Editing an antibody Fv against a TonB C-terminal domain-containing protein

The target, from unclassified Bacteroidota: MSMKKLFLIFLLLSSIPVNADKKPLIEDYDEVVATAKTAIQKSIEAPEGELYLFVQENKISGRFEFELTIHEKGLVATVFVKSNEGGSIQSQNKLKDFVKNIKFDFKMPKGKSYKFSYLFNFS

The starting Fv, numbered sequentially along each chain: VH: QVQLQQPGAELVKPGASVKLSCKASGYTFTDYKMHWVKQRPGRGLEWIGRIRPKNGNTAYNEKFKSKATLQVDKPSSTAYMQLSSLTSEDSAVYYCARSLSKKYTSMAYWGQGTTLTVSS VL: QAVVTQESALTTSPGETVTLTCRSSTGAVTNGHSVNWVQEKPDHLFTGLIGGMSKRVPGVPARFSGSLIGDKAALTITGGQTEDEAIYFCALLLALVRVFGGGTKLTVL

Co-folded model of the target and the binder:
């Protein structure tokens, strides 16, 4: 797979304007968290997941627990590193930057933000 | 004090439709989600879907999207599930269940169930 | 597609601690998963026990607790009683869809 193709696909997906009027509204905390976790899980799946490809390209290894805060437009507002087992600081920072730029395909009620933890296992 | 009242039994013919009711009391009806669950002997439980009474928003198990329609009547604090094109596969006990809290949609309070018999 | 798996049957005695588990075919259950535990007693009597993962439904005895053990959700009954003989279902919230396990029949002898 070409490096230019992977880079272009990543930039297009991360910058493709999703029509916000078509994003489903998810209002309940547990449904938001479940939907976000499902999206992250899909992005980790080989061979086409965006995070899978990012991890392979950047040789990220380690077990990382991050706490994410999601804001009303489905954007990640903050990423807090709760733990890092066996990962380099470079791996941690690259992964943190990737996660900070995730754009979820849903919206939440105005003024709401929700926190949850996710364990990234790239052993 | 949360109570979900369901009729004990319904008898219907194949090919017909039925509208099962779940009358809620003891809480503010529009503040909590209502789930519907199917139980057949030896087949465990199947989640059908849930409805938000405040705005009518629904989520369904894909298996039931063409079978079930969830509705509410806010003035009577009553949730309904309509089942269409009934077959013997639809014979089961059907429960309504209210969410735990405004934040968590877990099924906390359950009705006694309606036994639906689809008989030719 | 997702399958939720529980022990089919467990036996315990009054006063003992027993733990029921709930596993997803789609991956590890982790902190923050919404896990619902429900008790079924004879004549189709359903009672919600736990929601969210560990949040006890009001009125449920303190001996019932929900937790994560390894990659599975768990319901622990600390100091089980004869009236705890029942079938216990877990349900996982996967995106907007709930998936029930097959249920665990708990016998208290």
């Amino acid at each position: 797979m070409s490096m230019k193709k992977l880079f272009l696909i990543f930039l297009l997906l991360s910058s493709i304007p999703v029509n916000a009027d078509k994003k489903p509204l998810i209002e309940d905390y547990d449904e938001v968290v479940a939907t976000a976790k499902t999206a992250i899980q899909k992005s980790i799946e080989a061979p086409e997941g965006e995070l899978y490809l990012f991890v392979q390209e950047n040789k990220i290894s380690g077990r990382f627990e991050f706490e994410l805060t999601i804001h009303e437009k489905g954007l990640v507002a903050t990423v807090f590193v709760k733990s890092n087992e066996g990962g380099s600081i470079q791996s941690q920072n690259k992964l943190k930057d990737f996660v900070k730029n995730i754009k979820f395909d849903f919206k939440m009620p105005k003024g709401k933000s929700y926190k949850f933890s996710y364990l990234f296992n790239f052993s | 004090q949360v109570q979900l009242q369901q009729p004990g039994a319904e008898l219907v013919k194949p090919g017909a439709s039925v509208k099962l009711s779940c009358k809620a009391s003891g809480y503010t009806f529009t503040d909590y989600k209502m789930h519907w669950v199917k139980q057949r002997p030896g087949r465990g439980l199947e989640w059908i879907g849930r409805i938000r009474p405040k705005n009518g928003n629904t989520a369904y198990n894909e298996k039931f999207k063409s079978k079930a329609t969830l509705q509410v009547d806010k003035p009577s604090s009553t949730a309904y599930m309509q089942l269409s094109s009934l077959t013997s596969e639809d014979s089961a006990v059907y429960y309504c269940a209210r969410s735990l809290s405004k934040k968590y949609t877990s099924m906390a309070y359950w009705g006694q169930g309606t036994t639906l018999t689809v008989s030719s | 597609q997702a399958v939720v798996t529980q022990e089919s049957a467990l036996t315990t005695s009054p006063g003992e601690t027993v733990t029921l588990t709930c596993r997803s075919s789609t991956g590890a259950v982790t902190n923050g998963h919404s896990v619902n535990w429900v008790q079924e007693k004879p004549d189709h009597l359903f009672t919600g026990l736990i929601g969210g993962m560990s949040k006890r439904v009001p009125g449920v005895p303190a001996r019932f607790s929900g937790s994560l053990i390894g990659d599975k959700a768990a319901l622990t009954i600390t100091g089980g009683q004869t009236e705890d003989e029942a079938i216990y279902f877990c349900a996982l919230l996967l995106a907007l869809v709930r998936v029930f396990g097959g249920g665990t029949k708990l016998t208290v002898l």

All structures and binding effects here come from computation, and none has been measured.

1. VH Ser106, in CDR-H3, grazes target Asp30. Is any binding benefit predicted from Ser106→Asp? Result: no predicted benefit, no harm. The new carboxylate sits near the like charge of Asp30, apparently at little cost from so marginal a position. The starting design remains the parent, the best so far, on which the next edit is made.

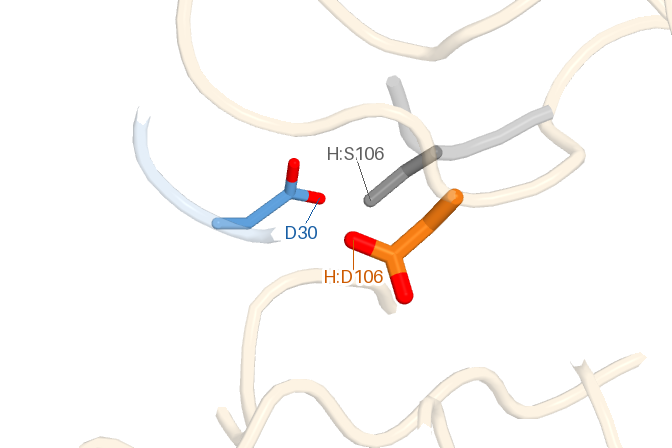
VH Ser106→Asp beside target Asp30, with the old side chain gray, the new one orange and target residues blue. Each close-up shows one of several predicted models, with close polar atoms joined by dashes; some don't hold up in repeat predictions, and the text doesn't count them.

2. VL Asn31, in CDR-L1, meets target Lys37 through a backbone hydrogen bond. With Asn31→Asp, how would the binder fare against the parent? Result: likely better. Asp31 forms a salt bridge with Lys37, and VL Ser34 comes to rest against target Asp30. Pairing the lysine with an opposite charge probably explains the gain. This design becomes the parent.

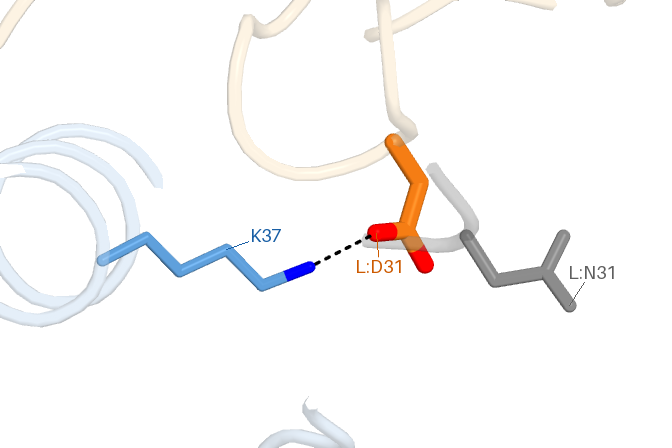
VL Asn31→Asp with target Lys37.

3. VL Leu93, in CDR-L3, lies against Asp30, Glu31 and Ala34 of the target helix. What does Leu93→Asp do to predicted binding strength? Result: it falls sharply, and the edit is dropped. No reliable pose emerges, so the new contacts are unknown. Plausibly, a short acid both loses leucine's packing and repels the target's acids.

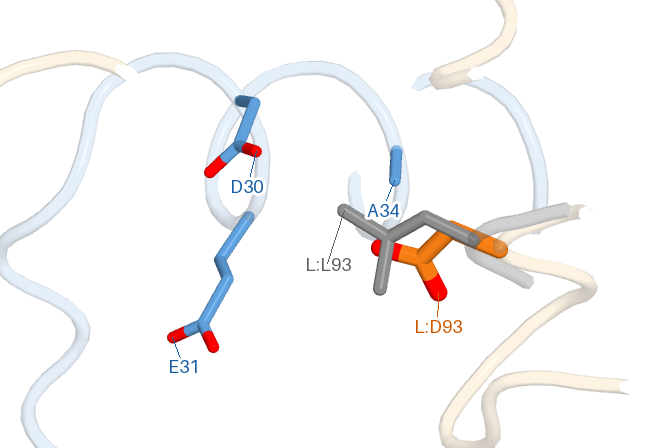
VL Leu93→Asp, laid onto the parent's pose, with target Asp30, Glu31 and Ala34.

4. Does VL Leu93→Thr, at that same contact with target Asp30, Glu31 and Ala34, strengthen or weaken the modelled complex? Result: it weakens it greatly, so Leu93 stays. Threonine packs only against Ala34. VH Lys103 loses its backbone hydrogen bond to Asp30, and VL Arg98 switches its salt bridge from Asp30 to Glu31. Since a neutral residue also costs so much, leucine's size and shape seem to matter.

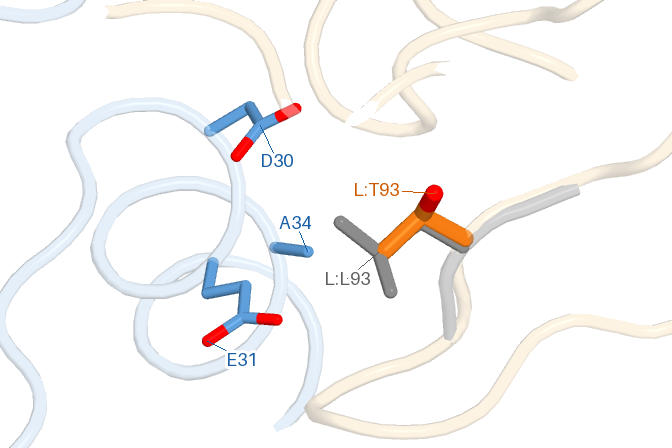
VL Leu93→Thr with target Asp30, Glu31 and Ala34.

5. VH Arg50, in CDR-H2, forms a salt bridge with target Glu31. In CDR-L3, VL Ala95 touches target Thr35 and Thr38, and VL Leu96 touches Ile26 and Glu31. Any predicted benefit from VH Arg50→His / VL Ala95→Val / VL Leu96→Asn? Result: none; the set is a predicted liability and is discarded. Val95 keeps the threonine contacts, but His50 hardly reaches Glu31 and Asn96 has no stable partner. VH Asn55 also loses its hydrogen bond to target Glu27. The lost charge pair and nonpolar packing are likely causes, though their shares cannot be separated.

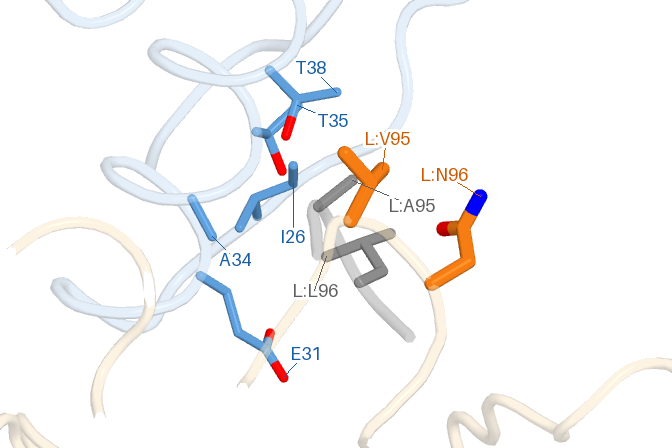
VL Ala95→Val / Leu96→Asn with target Ile26, Glu31, Ala34, Thr35 and Thr38.

6. VH Lys33, in CDR-H1, packs against target Asp28 and forms a salt bridge with it, while VL Ala95 meets target Thr35 and Thr38. How would a binder carrying VH Lys33→Ser / VL Ala95→Val compare with the parent? Result: likely better, and both edits are carried forward. Ser33 only brushes Asp28, and Val95 touches the same threonines. These contacts do not explain the gain, but the lysine's salt bridge is evidently dispensable here.

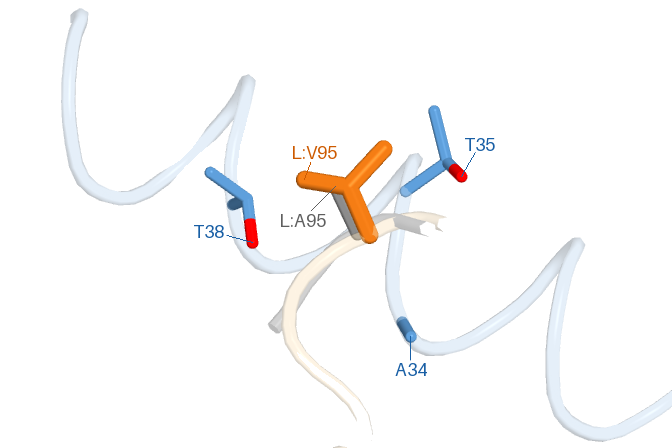
VL Ala95→Val with target Ala34, Thr35 and Thr38.

7. In CDR-H3, VH Lys102 grazes target Asp28, Tyr104 rests on target Tyr29 and Asp30, and Ser106 grazes Asp30. How does VH Lys102→Asn / Tyr104→Phe / Ser106→Asn affect computed binding strength? Result: it increases, making this the parent. Phe104 keeps the ring's contacts, and both asparagines stay marginal. Elsewhere, VH Asn57 gains a hydrogen bond to the backbone of target Leu25, and VL Arg98 packs against Glu31. The Fv may sit slightly differently, but no single edit can be credited.

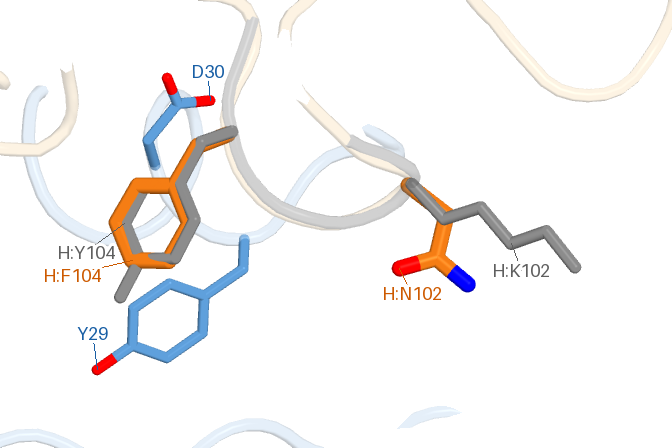
VH Tyr104→Phe / Lys102→Asn with target Tyr29 and Asp30.

8. VL Ser34, in CDR-L1, touches target Asp30 and hydrogen-bonds to it. Is the predicted complex stronger or weaker with Ser34→Arg? Result: much weaker, so Ser34 stays. Arginine forms a salt bridge with Asp30 and reaches target Val33. However, VH Phe104 loses its packing on Tyr29 and Asp30, and VH Asn57 its bond to Leu25. The long side chain probably crowds its neighbours, costing more than the charge pair returns.

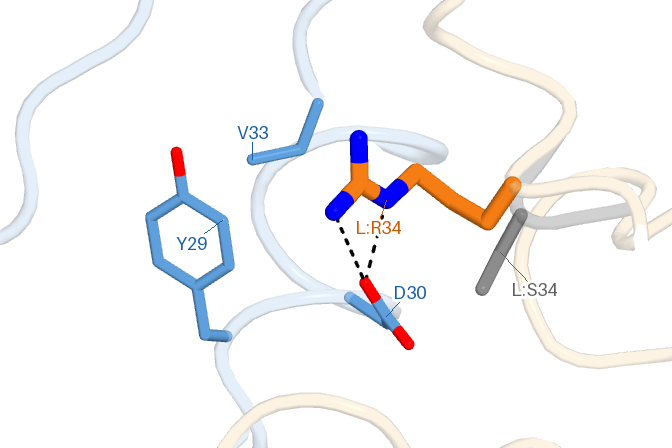
VL Ser34→Arg with target Tyr29, Asp30 and Val33.

9. VH Lys103, in CDR-H3, lies against target Tyr29 and makes backbone-to-backbone hydrogen bonds with Tyr29 and Asp30. Any predicted benefit from Lys103→Tyr? Result: none; it is a predicted liability and is left behind. The ring touches target Tyr29 and Tyr114, but the backbone bond to Tyr29 goes. So do VL Asp31's salt bridge and the packing of VH Phe104 and VL Ser34 on Asp30. Accommodating the ring may shift the whole interface.

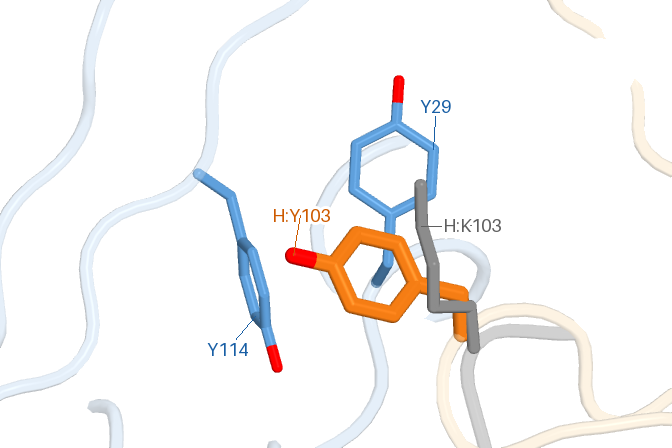
VH Lys103→Tyr with target Tyr29 and Tyr114.

10. VL Gly32, in CDR-L1, skims target Val33, Ala34 and Lys37. How would the binder fare with Gly32→Trp? Result: likely on par with the parent, which is retained. Tryptophan packs against Ala34 and Lys37, while VL Ser34 loses its hold on Asp30. The gain and loss may cancel.

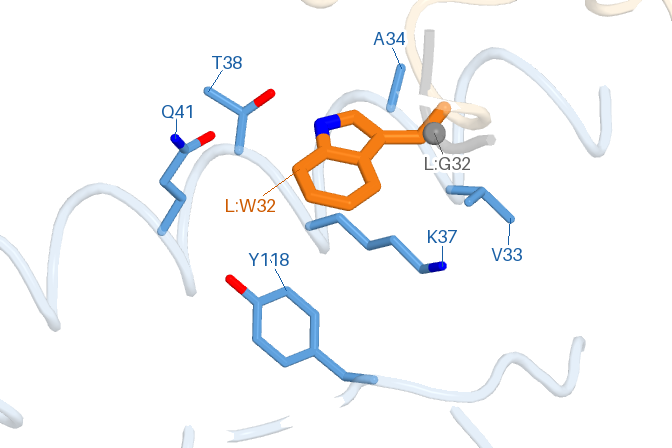
VL Gly32→Trp with target Val33, Ala34, Lys37, Thr38, Gln41 and Tyr118.

11. VH Ser33 brushes target Asp28, and VL Val95 rests on target Thr35 and Thr38. What is the impact of VH Ser33→Ala / VL Val95→Ala on predicted binding strength? Result: it decreases, and neither edit is kept. Ala95 still meets both threonines, whereas Ala33 has no lasting contact. A small polar group may suit the space beside Asp28, though this pair does not isolate it.

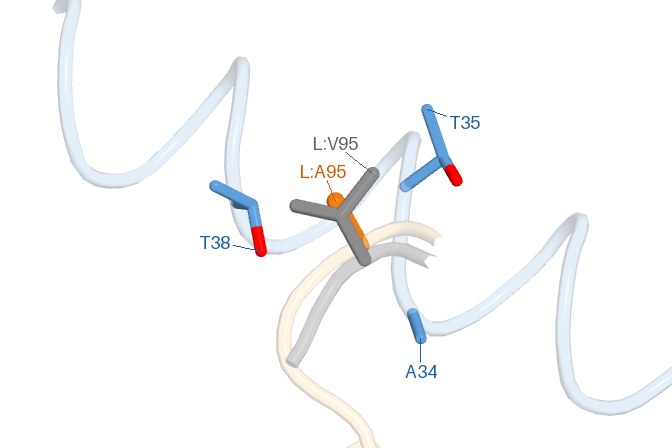
VL Val95→Ala with target Ala34, Thr35 and Thr38.

12. VL Leu94, in CDR-L3, has no consistent contact with the target. Does Leu94→Tyr strengthen or weaken the modelled complex? Result: it strengthens it, and this design becomes the parent. Tyr94 makes no consistent contact either, so any effect is presumably indirect, perhaps through the shape of the loop bearing Leu93, Val95 and Leu96.

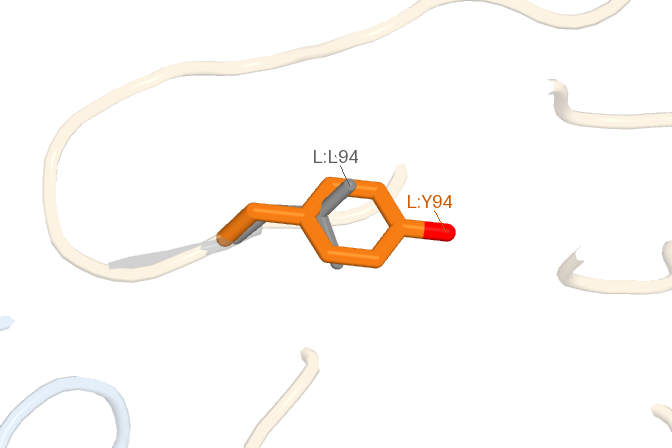
VL Leu94→Tyr, with no target residue near enough to be drawn.

13. VH Ser33 brushes target Asp28. VH Arg52, in CDR-H2, packs against target Glu27 and forms salt bridges with Glu27 and Asp28, and VH Phe104 rests on Tyr29 and Asp30. Any predicted benefit from VH Ser33→Ala / Arg52→Leu / Phe104→His? Result: none; the set is a severe predicted liability and is discarded. Ala33 loses contact, Leu52 scarcely reaches the acids, and His104 hydrogen-bonds to Asp30 but leaves Tyr29. Removing the positive charge beside the acidic loop is a likely cause, although the other edits may contribute.

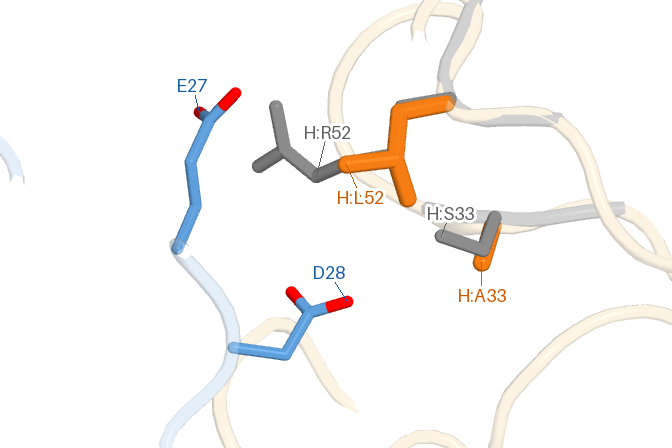
VH Arg52→Leu / Ser33→Ala with target Glu27 and Asp28, the parent laid onto the new pose.

14. VL Asp31 pairs with target Lys37, and VL Val95 touches target Thr35 and Thr38. Were the binder to carry VL Asp31→Asn / Val95→Ala, how would it fare? Result: likely worse than the parent, which stands. Asn31 finds no stable partner, and Ala95 meets only Thr35. Together with design 2, this suggests that the salt bridge to Lys37 matters.

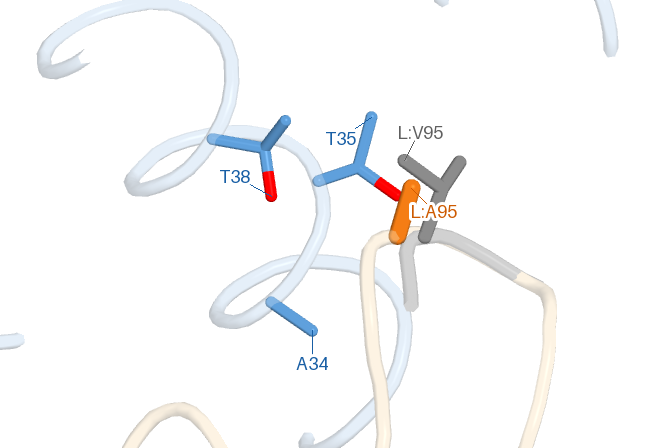
VL Val95→Ala with target Ala34, Thr35 and Thr38.

15. VL Leu93 lies against target Asp30, Glu31 and Ala34. How does Leu93→Phe affect computed binding strength? Result: it drops steeply, so leucine stays. Phenylalanine touches the same residues, but VL Asp31 loses its salt bridge and VL Ser34 its contacts with Asp30. The ring may push CDR-L1 off the helix. Given the Asp and Thr results, this site seems to demand a close fit as well as nonpolar character.

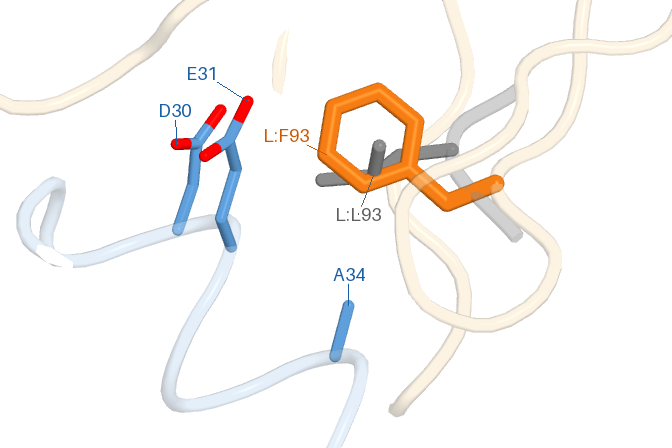
VL Leu93→Phe with target Asp30, Glu31 and Ala34.

16. VL Val95 rests on target Thr35 and Thr38. Does Val95→Ala alone strengthen or weaken the predicted complex? Result: it does neither, and Val95 is retained. Alanine keeps only Thr35, while VH Thr105 gains packing on target Glu31. This tolerance points to Asp31→Asn as the cost in design 14. Less directly, since the parents differ, it points to the VH position 33 edits in designs 6 and 11.

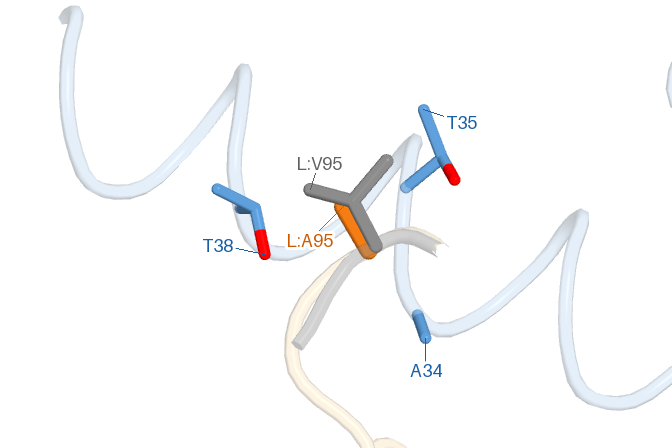
VL Val95→Ala with target Ala34, Thr35 and Thr38.

17. VL Gly32 skims target Val33, Ala34 and Lys37, VL Ser34 hydrogen-bonds to target Asp30, and VL Leu96 touches target Ile26 and Glu31. Any predicted benefit from VL Gly32→Ala / Ser34→Gly / Leu96→Ile? Result: none; the set is a predicted liability and is not kept. Ala32 packs against Lys37 and Ile96 preserves leucine's contacts, but Gly34 lets go of Asp30. VH Phe104 also loses Asp30, and VL Leu93 loses Glu31. The missing serine hydroxyl is a plausible, unisolated cause.

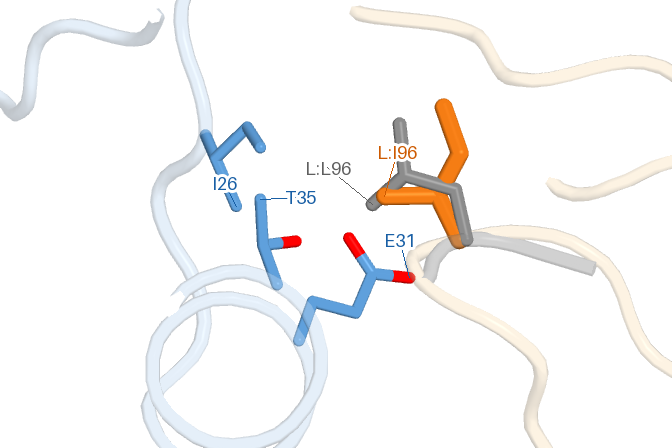
VL Leu96→Ile with target Ile26, Glu31 and Thr35.

The best overall is design 12, predicted to bind far better than the start, with a confidently modelled interface. It carries VH Lys33→Ser / Lys102→Asn / Tyr104→Phe / Ser106→Asn and VL Asn31→Asp / Leu94→Tyr / Ala95→Val.

Its sequence: VH: QVQLQQPGAELVKPGASVKLSCKASGYTFTDYSMHWVKQRPGRGLEWIGRIRPKNGNTAYNEKFKSKATLQVDKPSSTAYMQLSSLTSEDSAVYYCARSLSNKFTNMAYWGQGTTLTVSS VL: QAVVTQESALTTSPGETVTLTCRSSTGAVTDGHSVNWVQEKPDHLFTGLIGGMSKRVPGVPARFSGSLIGDKAALTITGGQTEDEAIYFCALLYVLVRVFGGGTKLTVL

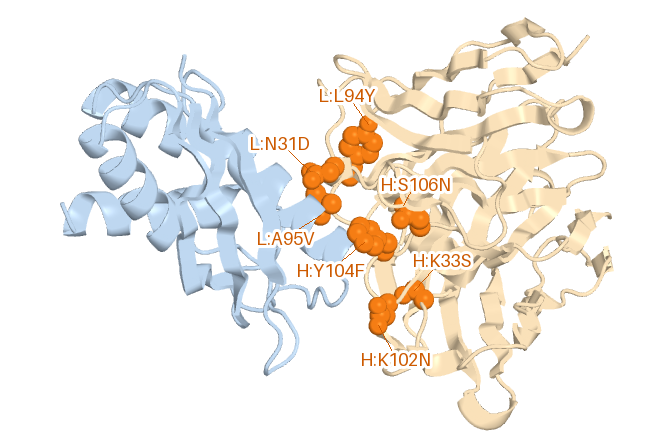
The whole final complex, with the target pale blue, the binder pale orange and side chains that differ from the start as orange spheres.

What does this target want from a binder? It presents an acid-rich loop and helix, from Leu25 to Thr38, and the predictions favor matching its charges locally. VH Arg52 meets Glu27 and Asp28, VH Arg50 and VL Arg98 meet Glu31, and VL Asp31 answers Lys37. VH Asn55 and Asn57 add hydrogen bonds to the loop. Of these pairings, only the acid at VL 31 was tested alone.

Around target Tyr29 and Asp30, the predictions favor keeping VH Lys103 with its backbone bonds, an aromatic ring at VH 104, and the small hydrogen-bonding side chains of VH Thr105 and VL Ser34. They strongly favor leucine at VL 93, and appear to favor a nonpolar residue at VL 96 against target Ile26. Tyrosine at VL 94 and probably serine at VH 33 are preferred for reasons the contacts leave unclear, while VL 95 accepts alanine or valine.

The predictions argue against shrinking, charging or enlarging VL Leu93, placing arginine at VL 34 or tyrosine at VH 103, and sets of edits that remove the CDR-H2 arginines. A new salt bridge or ring contact appears worthwhile only when the neighbouring contacts survive it.